# Residue swaps in a minibinder against an excisionase family protein

The target is an excisionase family DNA binding protein from Micrococcaceae.

Target sequence: MTTPALERATVAPNPAVEDDIQKLAQFVKRAPSTAGQQAPCLVSPTGERQEIPAEVYDMLTLIVDALSAGRGVSIVPTDAQLTTQQAADHLGISRPTLVKLLEHGDIPFTKVGRHRRVKLEDLIDYENRARQERRQALDALTAEAAADGTYFTPTTSTSTR

Starting binder: SIYFSFSSSSSSDFLIALIAALVAILVIRRRAEKKGKKFKSLKREPRDGGDLLTLIYESDDGKGSESYAIFLPEDEEARRRRQ

Predicted structure:
């Protein structure tokens, strides 16, 4: 049984408009979302104005920054069910290491037949707990001498898709 | 389920990826609003290998929520787009 695959959009470049695209990117990067001025708007060809919701504009600026820096953007519902390989990729660890975390009870999972599934939100919660425990251990010098727990072994960088 | 993943390696790819991201965000917003949920928060957290944004929509009573992870990984996505 396979999970649904993520499909990347295939993009056909159009170099005839590249200068205008760069101008748009620079404009969005320069227009901060606050400072007590008018909200950004879209204007239709008939002259109608629609304000852009502030949270959409804030996301737009962050996305423009990422894309301009050559980074990608992935938007995933936090209730998404991941395979063990996808979850391991997210945590930046091997699949066998992830399976140990699941079996130890550090991360909730479910089974569909022989396959384990992990919710993305549970992975994010695990990462947050592990990072906070590392920070607290560094703040509490006496606790550092005894800290040899499962929490240090599985925590790594985030993975890509 | 709906997953959106895109990256940019040129100005044309940038615009298409930006438009796709905006469409995805607007679709997510409209779906949340039809379910009676409104924007609650957008948090940015730097992480190894990129940034994570957590987008949350909640019902007025705080009992129903939808949230989305928006991953801004470092550079490897852009390199894979060269075709």
């Amino acid at each position: 049984m396979t999970t649904p695959a993520l499909e990347r959009a295939t993009v056909a470049p159009n170099p005839a408009v590249e200068d205008d695209i760069q101008k748009l990117a620079q404009f969005v990067k320069r227009a901060p979302s606050t400072a007590g001025q008018q909200a950004p708007c879209l204007v239709s060809p008939t002259g109608e104005r629609q304000e852009i919701p502030a949270e959409v504009y804030d996301m737009l600026t962050l996305i423009v920054d990422a894309l301009s820096a050559g980074r990608g953007v992935s938007i995933v519902p936090t209730d998404a069910q991941l395979t063990t390989q996808q979850a391991a990729d997210h945590l930046g660890i091997s699949r066998p290491t992830l399976v140990k975390l699941l079996e130890h009870g550090d991360i909730p999972f479910t089974k569909v037949g022989r396959h384990r599934r992990v919710k993305l939100e549970d992975l994010i919660d695990y990462e947050n707990r592990a990072r906070q425990e590392r920070r607290q251990a560094l703040d509490a010098l006496t606790a550092e001498a005894a800290a040899d727990g499962t929490y240090f072994t599985p925590t790594t960088s985030t993975s890509t898709r | 389920s709906i997953y959106f993943s895109f990256s940019s390696s040129s100005s044309s790819d940038f615009l298409i990826a930006l438009i796709a991201a905006l469409v995805a965000i607007l679709v997510i917003r409209r779906r949340a609003e039809k379910k009676g949920k409104k924007f609650k928060s957008l948090k940015r957290e730097p992480r190894d290998g990129g940034d994570l944004l957590t987008l949350i929509y909640e019902s007025d009573d705080g009992k129903g929520s939808e949230s989305y992870a928006i991953f801004l990984p470092e550079d490897e996505e852009a390199r894979r787009r060269r075709q």

All structures and outcomes here are computed predictions, and none has been confirmed by experiment.

## 1. S11->M and D75->Y

Binder S11, in the first helix, rests on target E18 and hydrogen-bonds to target Q22, while binder D75, in the second helix, grazes target A69 and R71. Following these swaps, the predicted complex is less stable, so the starting binder remains the template, the best design so far. The variant has no reliable placement. Losing the hydrogen bond may contribute.

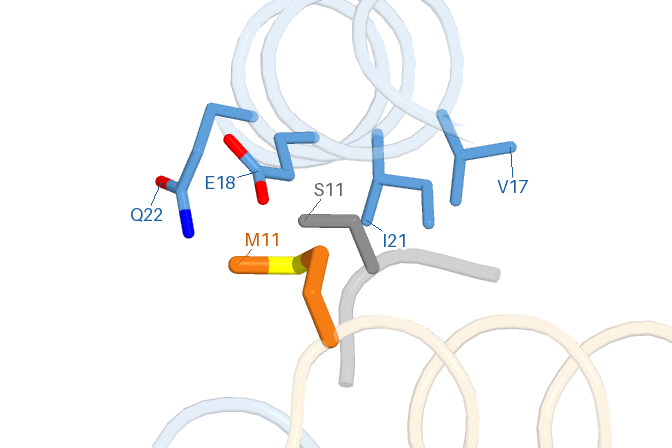
S11->M near target E18 and Q22, with the old side chain gray, the new one orange and target residues blue. Only one of the repeated predictions is pictured each time, with dashes for its possible hydrogen bonds; the text follows the consensus of the predictions, so the two can differ.

## 2. S10->A and P73->V

Binder loop residue S10 makes no lasting contact, and P73, in the fourth strand, lies against target G72. Under these swaps, predicted binding is worse, and the template stands. The new contacts are uncertain, but proline's rigidity may help shape the strand's end.

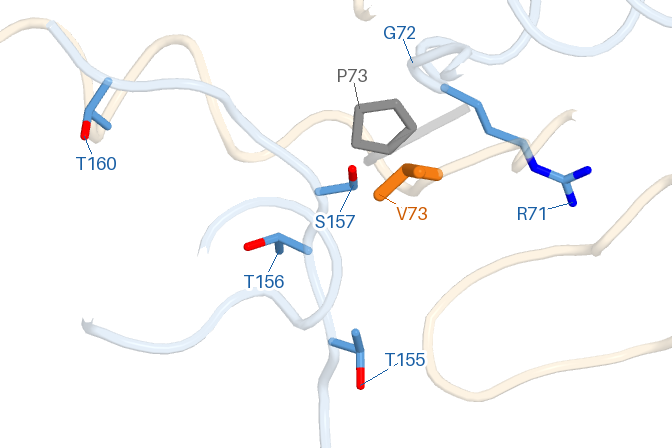
P73->V near target R71 and G72.

## 3. D48->R and D75->P

Binder loop residue D48 has no steady partner, and D75 grazes target A69 and R71. This variant is expected to bind more avidly than the template and replaces it. R48 brushes target L91 and G92, while P75 makes no lasting contact. These sparse contacts do not explain the gain, and neither swap is isolated.

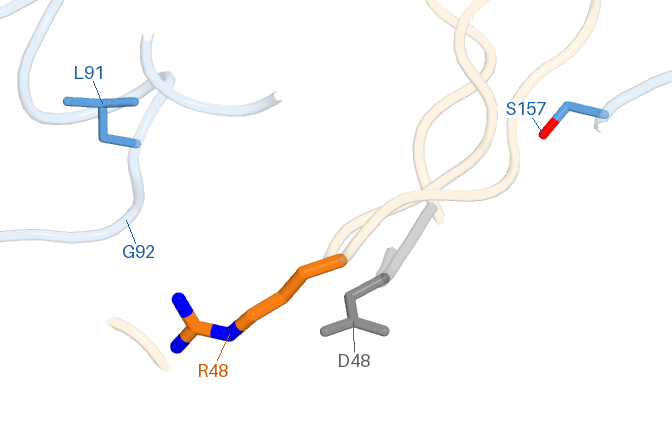
D48->R near target L91 and G92.

## 4. I16->M and L53->M

Binder I16, in the first helix, has no steady contact, while L53, in the third strand, meets target L62. With both methionines, the modelled complex is less stable, and neither is kept. M16 skims target V11, and M53 still meets target L62. Flexible side chains may cost more to order while adding little packing.

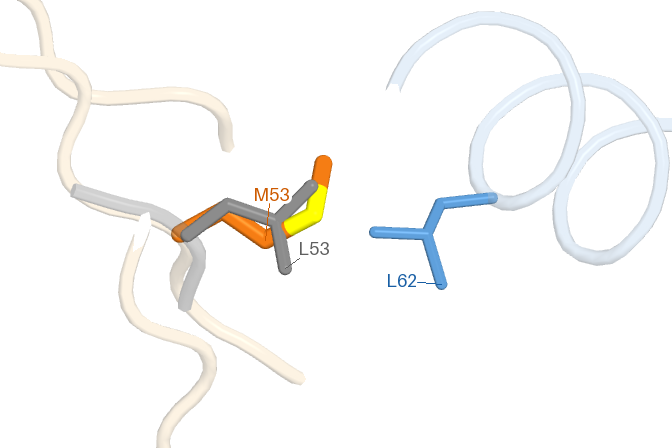
L53->M beside target L62.

## 5. L42->I

Binder L42, in the second strand, sits against target M59. Under this swap, predicted binding is far worse, and leucine stays. No dependable bound arrangement emerges. The two residues are equal in size, so isoleucine's branching next to the backbone probably fits poorly.

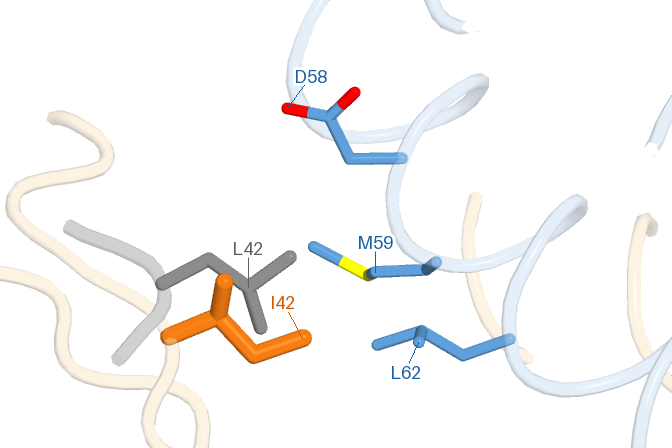
L42->I near target D58, M59 and L62.

## 6. S12->W and S67->L

Binder S12, in the first helix, grazes target P13. S67, in the fourth strand, hydrogen-bonds to target T78 through both backbone and side chain. The variant is predicted to bind far less avidly than the template and is dropped. Its position on the target is unresolved. Either the lost hydroxyl at 67 or tryptophan's bulk could be responsible.

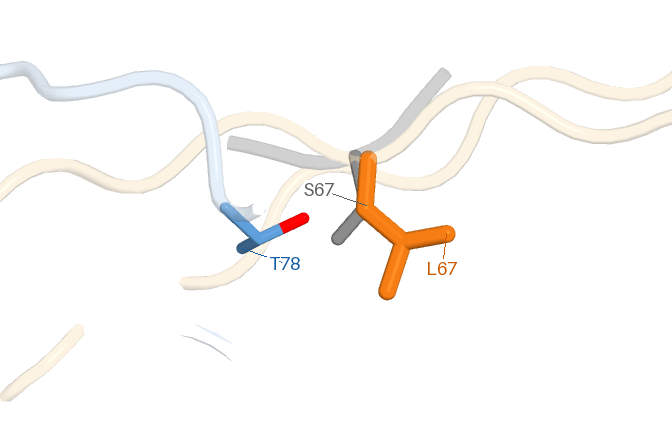
S67->L beside target T78, with the variant laid onto the template's pose.

## 7. S7->Q and A17->Q

Binder loop residue S7 brushes target R71 and G72, and A17, in the first helix, rests on target L67. Following these swaps, the computed complex is less stable, so the template is unchanged. Binder Q17 and S8 both meet target L67, while Q7 makes only glancing contacts. The contacts offer no clear cause.

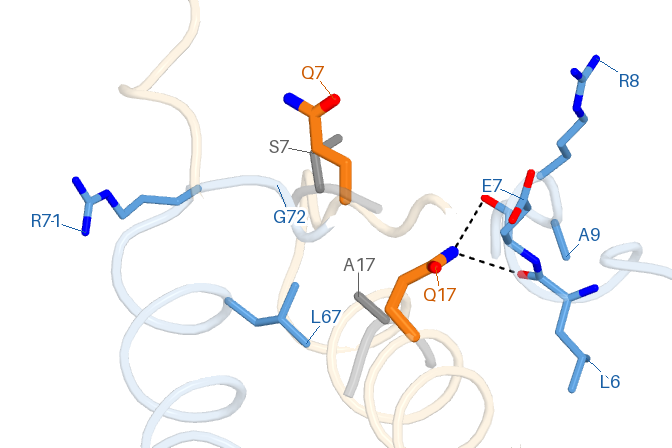
S7->Q and A17->Q near target L67, R71 and G72.

## 8. R47->M

Binder loop residue R47 forms a salt bridge with target E127 and a hydrogen bond with target N128, but lies near positively charged target R131. With methionine, predicted binding is better, and the swap is carried forward. M47 nestles among target H90, L91, L123, I124 and E127. Elsewhere, binder Y3, P46 and R48 gain contacts, and binder R44 no longer approaches target R71. Covering a largely nonpolar patch and relieving repulsion probably outweigh the lost polar bonds.

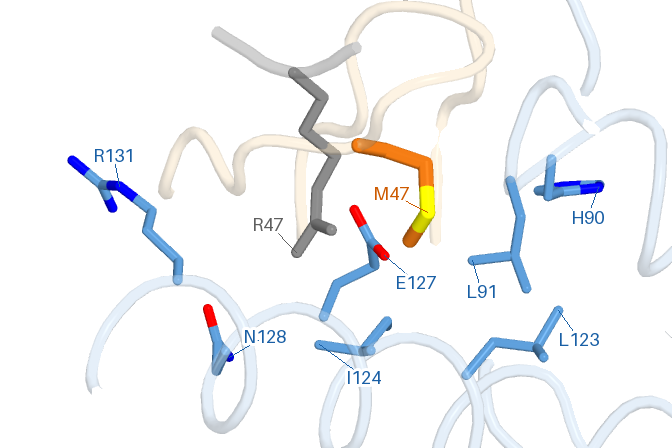
R47->M among target H90, L91, L123, I124, E127 and R131.

## 9. S10->K and I70->K

Binder loop residue S10 lacks a steady partner, while I70, in the fourth strand, contacts target M59 and I75. This variant is expected to bind far less avidly than the template and is discarded. It cannot be placed reliably. A charge between nonpolar side chains is a plausible cause, though I70->K is not tested alone.

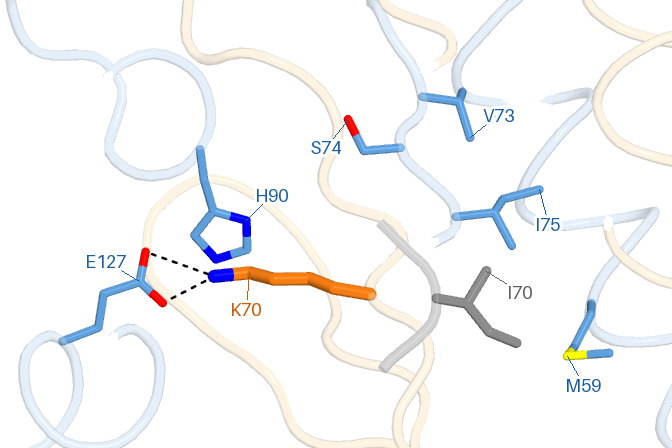
I70->K near target M59, V73 and I75.

## 10. F4->L and I70->V

Binder F4, in the first strand, leans on target L6 and makes backbone hydrogen bonds to target S74 and I75. I70 contacts target M59 and I75. After these swaps, the predicted complex is far less stable, and the template stands. L4 keeps the hydrogen bonds but loses target L6, V70 keeps both partners, and binder Y3 loses its hydrogen bond to target Q86. Either smaller side chain may leave the interface underfilled.

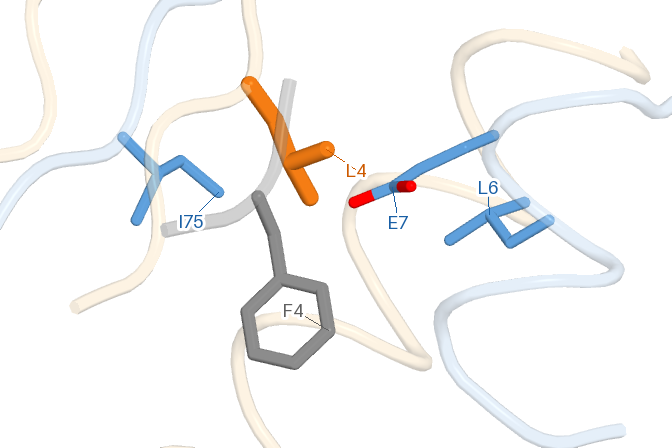
F4->L near target L6 and I75.

## 11. I25->L and A78->L

Binder I25, in the first helix, touches target M59 and I75, while A78, in the second, has no lasting contact. Under these swaps, modelled binding is better, and both enter the template. L25 additionally reaches target V56, and binder F4 gains packing against target I75. L78 finds no steady partner. Leucine may fit better at 25 or favor either helix, so the credit cannot be assigned.

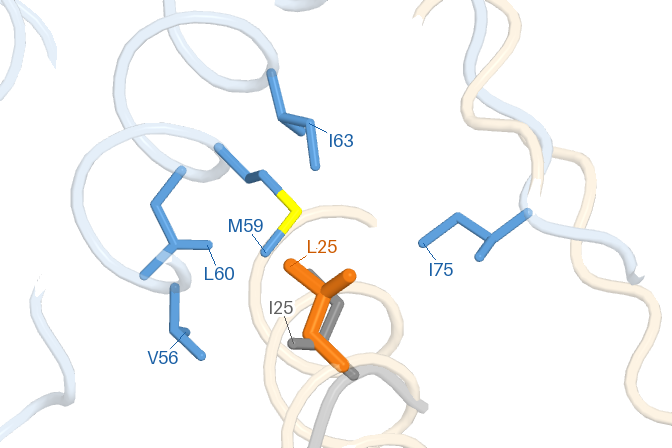
I25->L among target V56, M59 and I75.

## 12. T54->I

Binder T54, in the third strand, skims target T78 and I124. The variant is predicted to bind more avidly and becomes the template. I54 settles against target T78 and binder F71 gains target D89, although binder P46 loses target N128. Isoleucine likely preserves threonine's strand preference while offering more nonpolar surface.

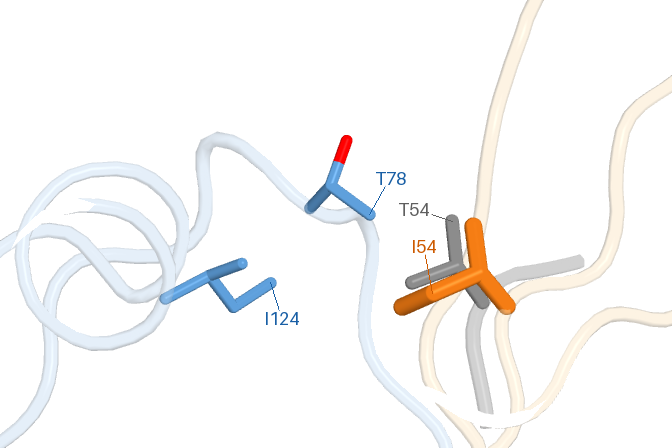
T54->I near target T78 and I124.

## 13. L25->W

Binder L25, in the first helix, lies among target V56, M59 and I75. Following this swap, the computed complex is far less stable, and leucine is retained. No trustworthy placement results, possibly because the indole ring is too large for the space.

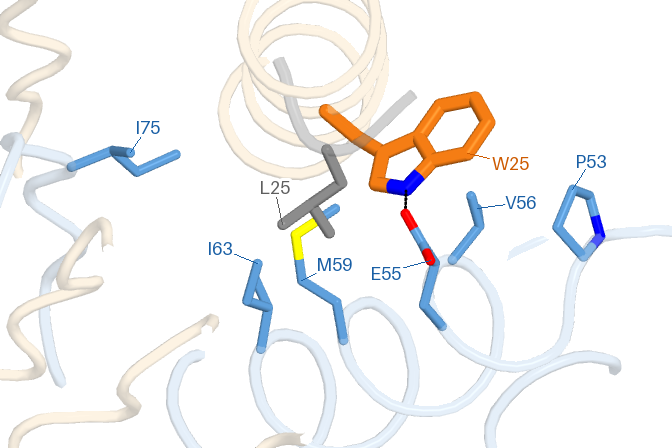
L25->W near target V56, M59, I63 and I75.

## 14. A21->F and F39->M

Binder A21, in the first helix, touches target I63, and F39, in the second strand, rests on target E55. With these swaps, predicted binding is far worse, and neither is kept. F21 reaches target I63, V73 and I75, and M39 retains target E55. Binder F14 gains target V64, but binder L26 loses target V56. The new ring may wedge the helix away, though F39->M could also contribute.

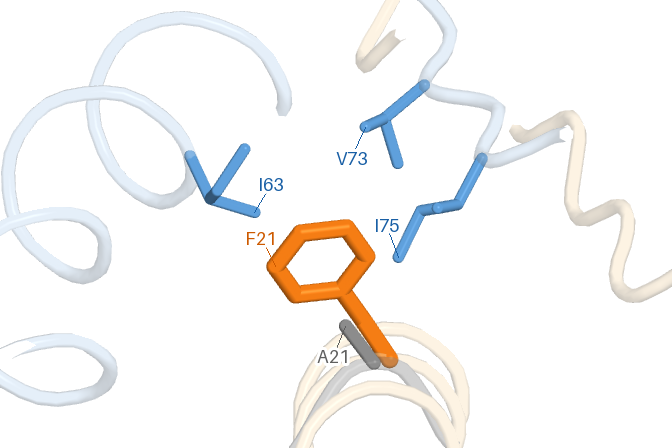
A21->F near target I63, V73 and I75.

## 15. R48->W

Binder loop residue R48 forms a salt bridge with target E127, close to like-charged target R134. This variant is expected to bind less avidly than the template, so arginine stays. W48 spreads over target H90, L91, L120, L123, I124 and E127, and the binder shifts. Binder S5 and P46 gain hydrogen bonds, but M47 and G49 lose target H90, and I54 loses target T78. Tryptophan probably competes for the patch that M47 already covers, while giving up the salt bridge.

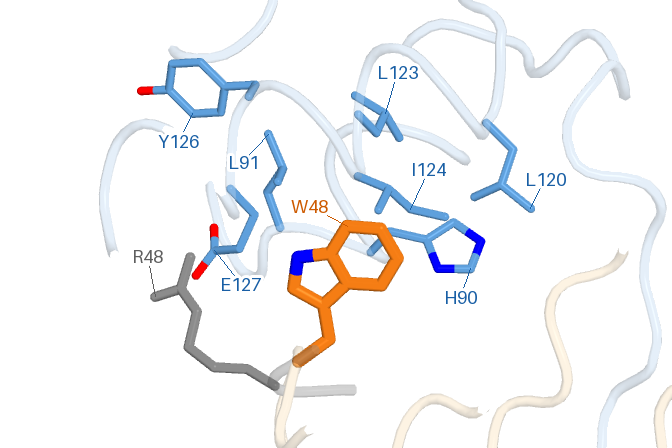
R48->W among target H90, L91, L123, I124 and E127.

## 16. F14->Y

Binder F14, in the first helix, contacts target I21, L24 and L67. Following this swap, the predicted complex is about equally stable, and the template is kept. Y14 retains only target I21, while binder S5 and F6 gain target S74 and L67, respectively. These changes may offset each other.

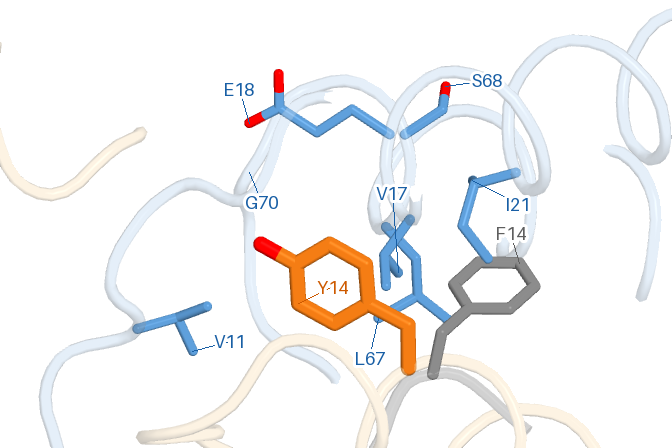
F14->Y near target I21 and L67.

## The resulting design and what the predictions favor

Variant 12 is the best overall, carrying I25->L, R47->M, D48->R, T54->I, D75->P and A78->L. It is predicted to bind far better than the starting binder, with a confidently modelled interface.

Final binder: SIYFSFSSSSSSDFLIALIAALVALLVIRRRAEKKGKKFKSLKREPMRGGDLLILIYESDDGKGSESYAIFLPEPEELRRRRQ

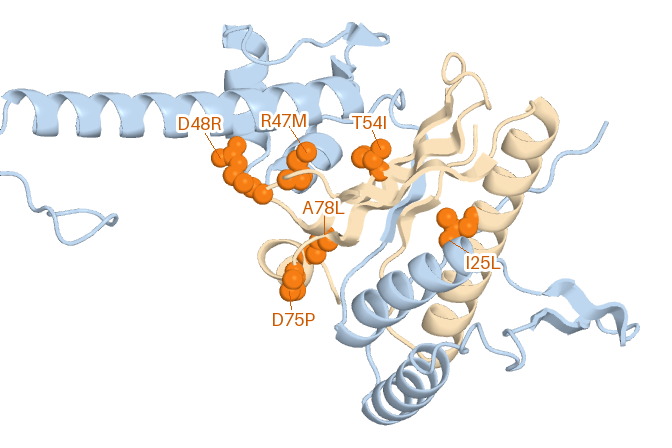
The final complex, with the target pale blue, the binder pale orange and side chains that differ from the start as orange spheres.

The predictions favor a nonpolar binder helix face, formed by F14, A17, L18, A21, L22, L25 and L26, against the target helix spanning V56 to L67, with binder R29 pairing with target E55. Leucine suits binder positions 25 and 42, and position 14 tolerates tyrosine. Binder S67, A69 and F71 make backbone bonds to target T78, V76 and S74. Methionine is favored at binder position 47, against the patch around target L91 and I124, as are arginine at 48 beside target E127 and isoleucine at 54 against target T78.

In the binder, the predictions argue against tryptophan at 25 or 48 and isoleucine at 42. Paired swaps suggest, less firmly, keeping 17 and 21 small, retaining F4, S67 and P73, and avoiding a charged or smaller residue at 70. Close-fitting side chains that preserve neighboring contacts fare better than bulky ones that displace them.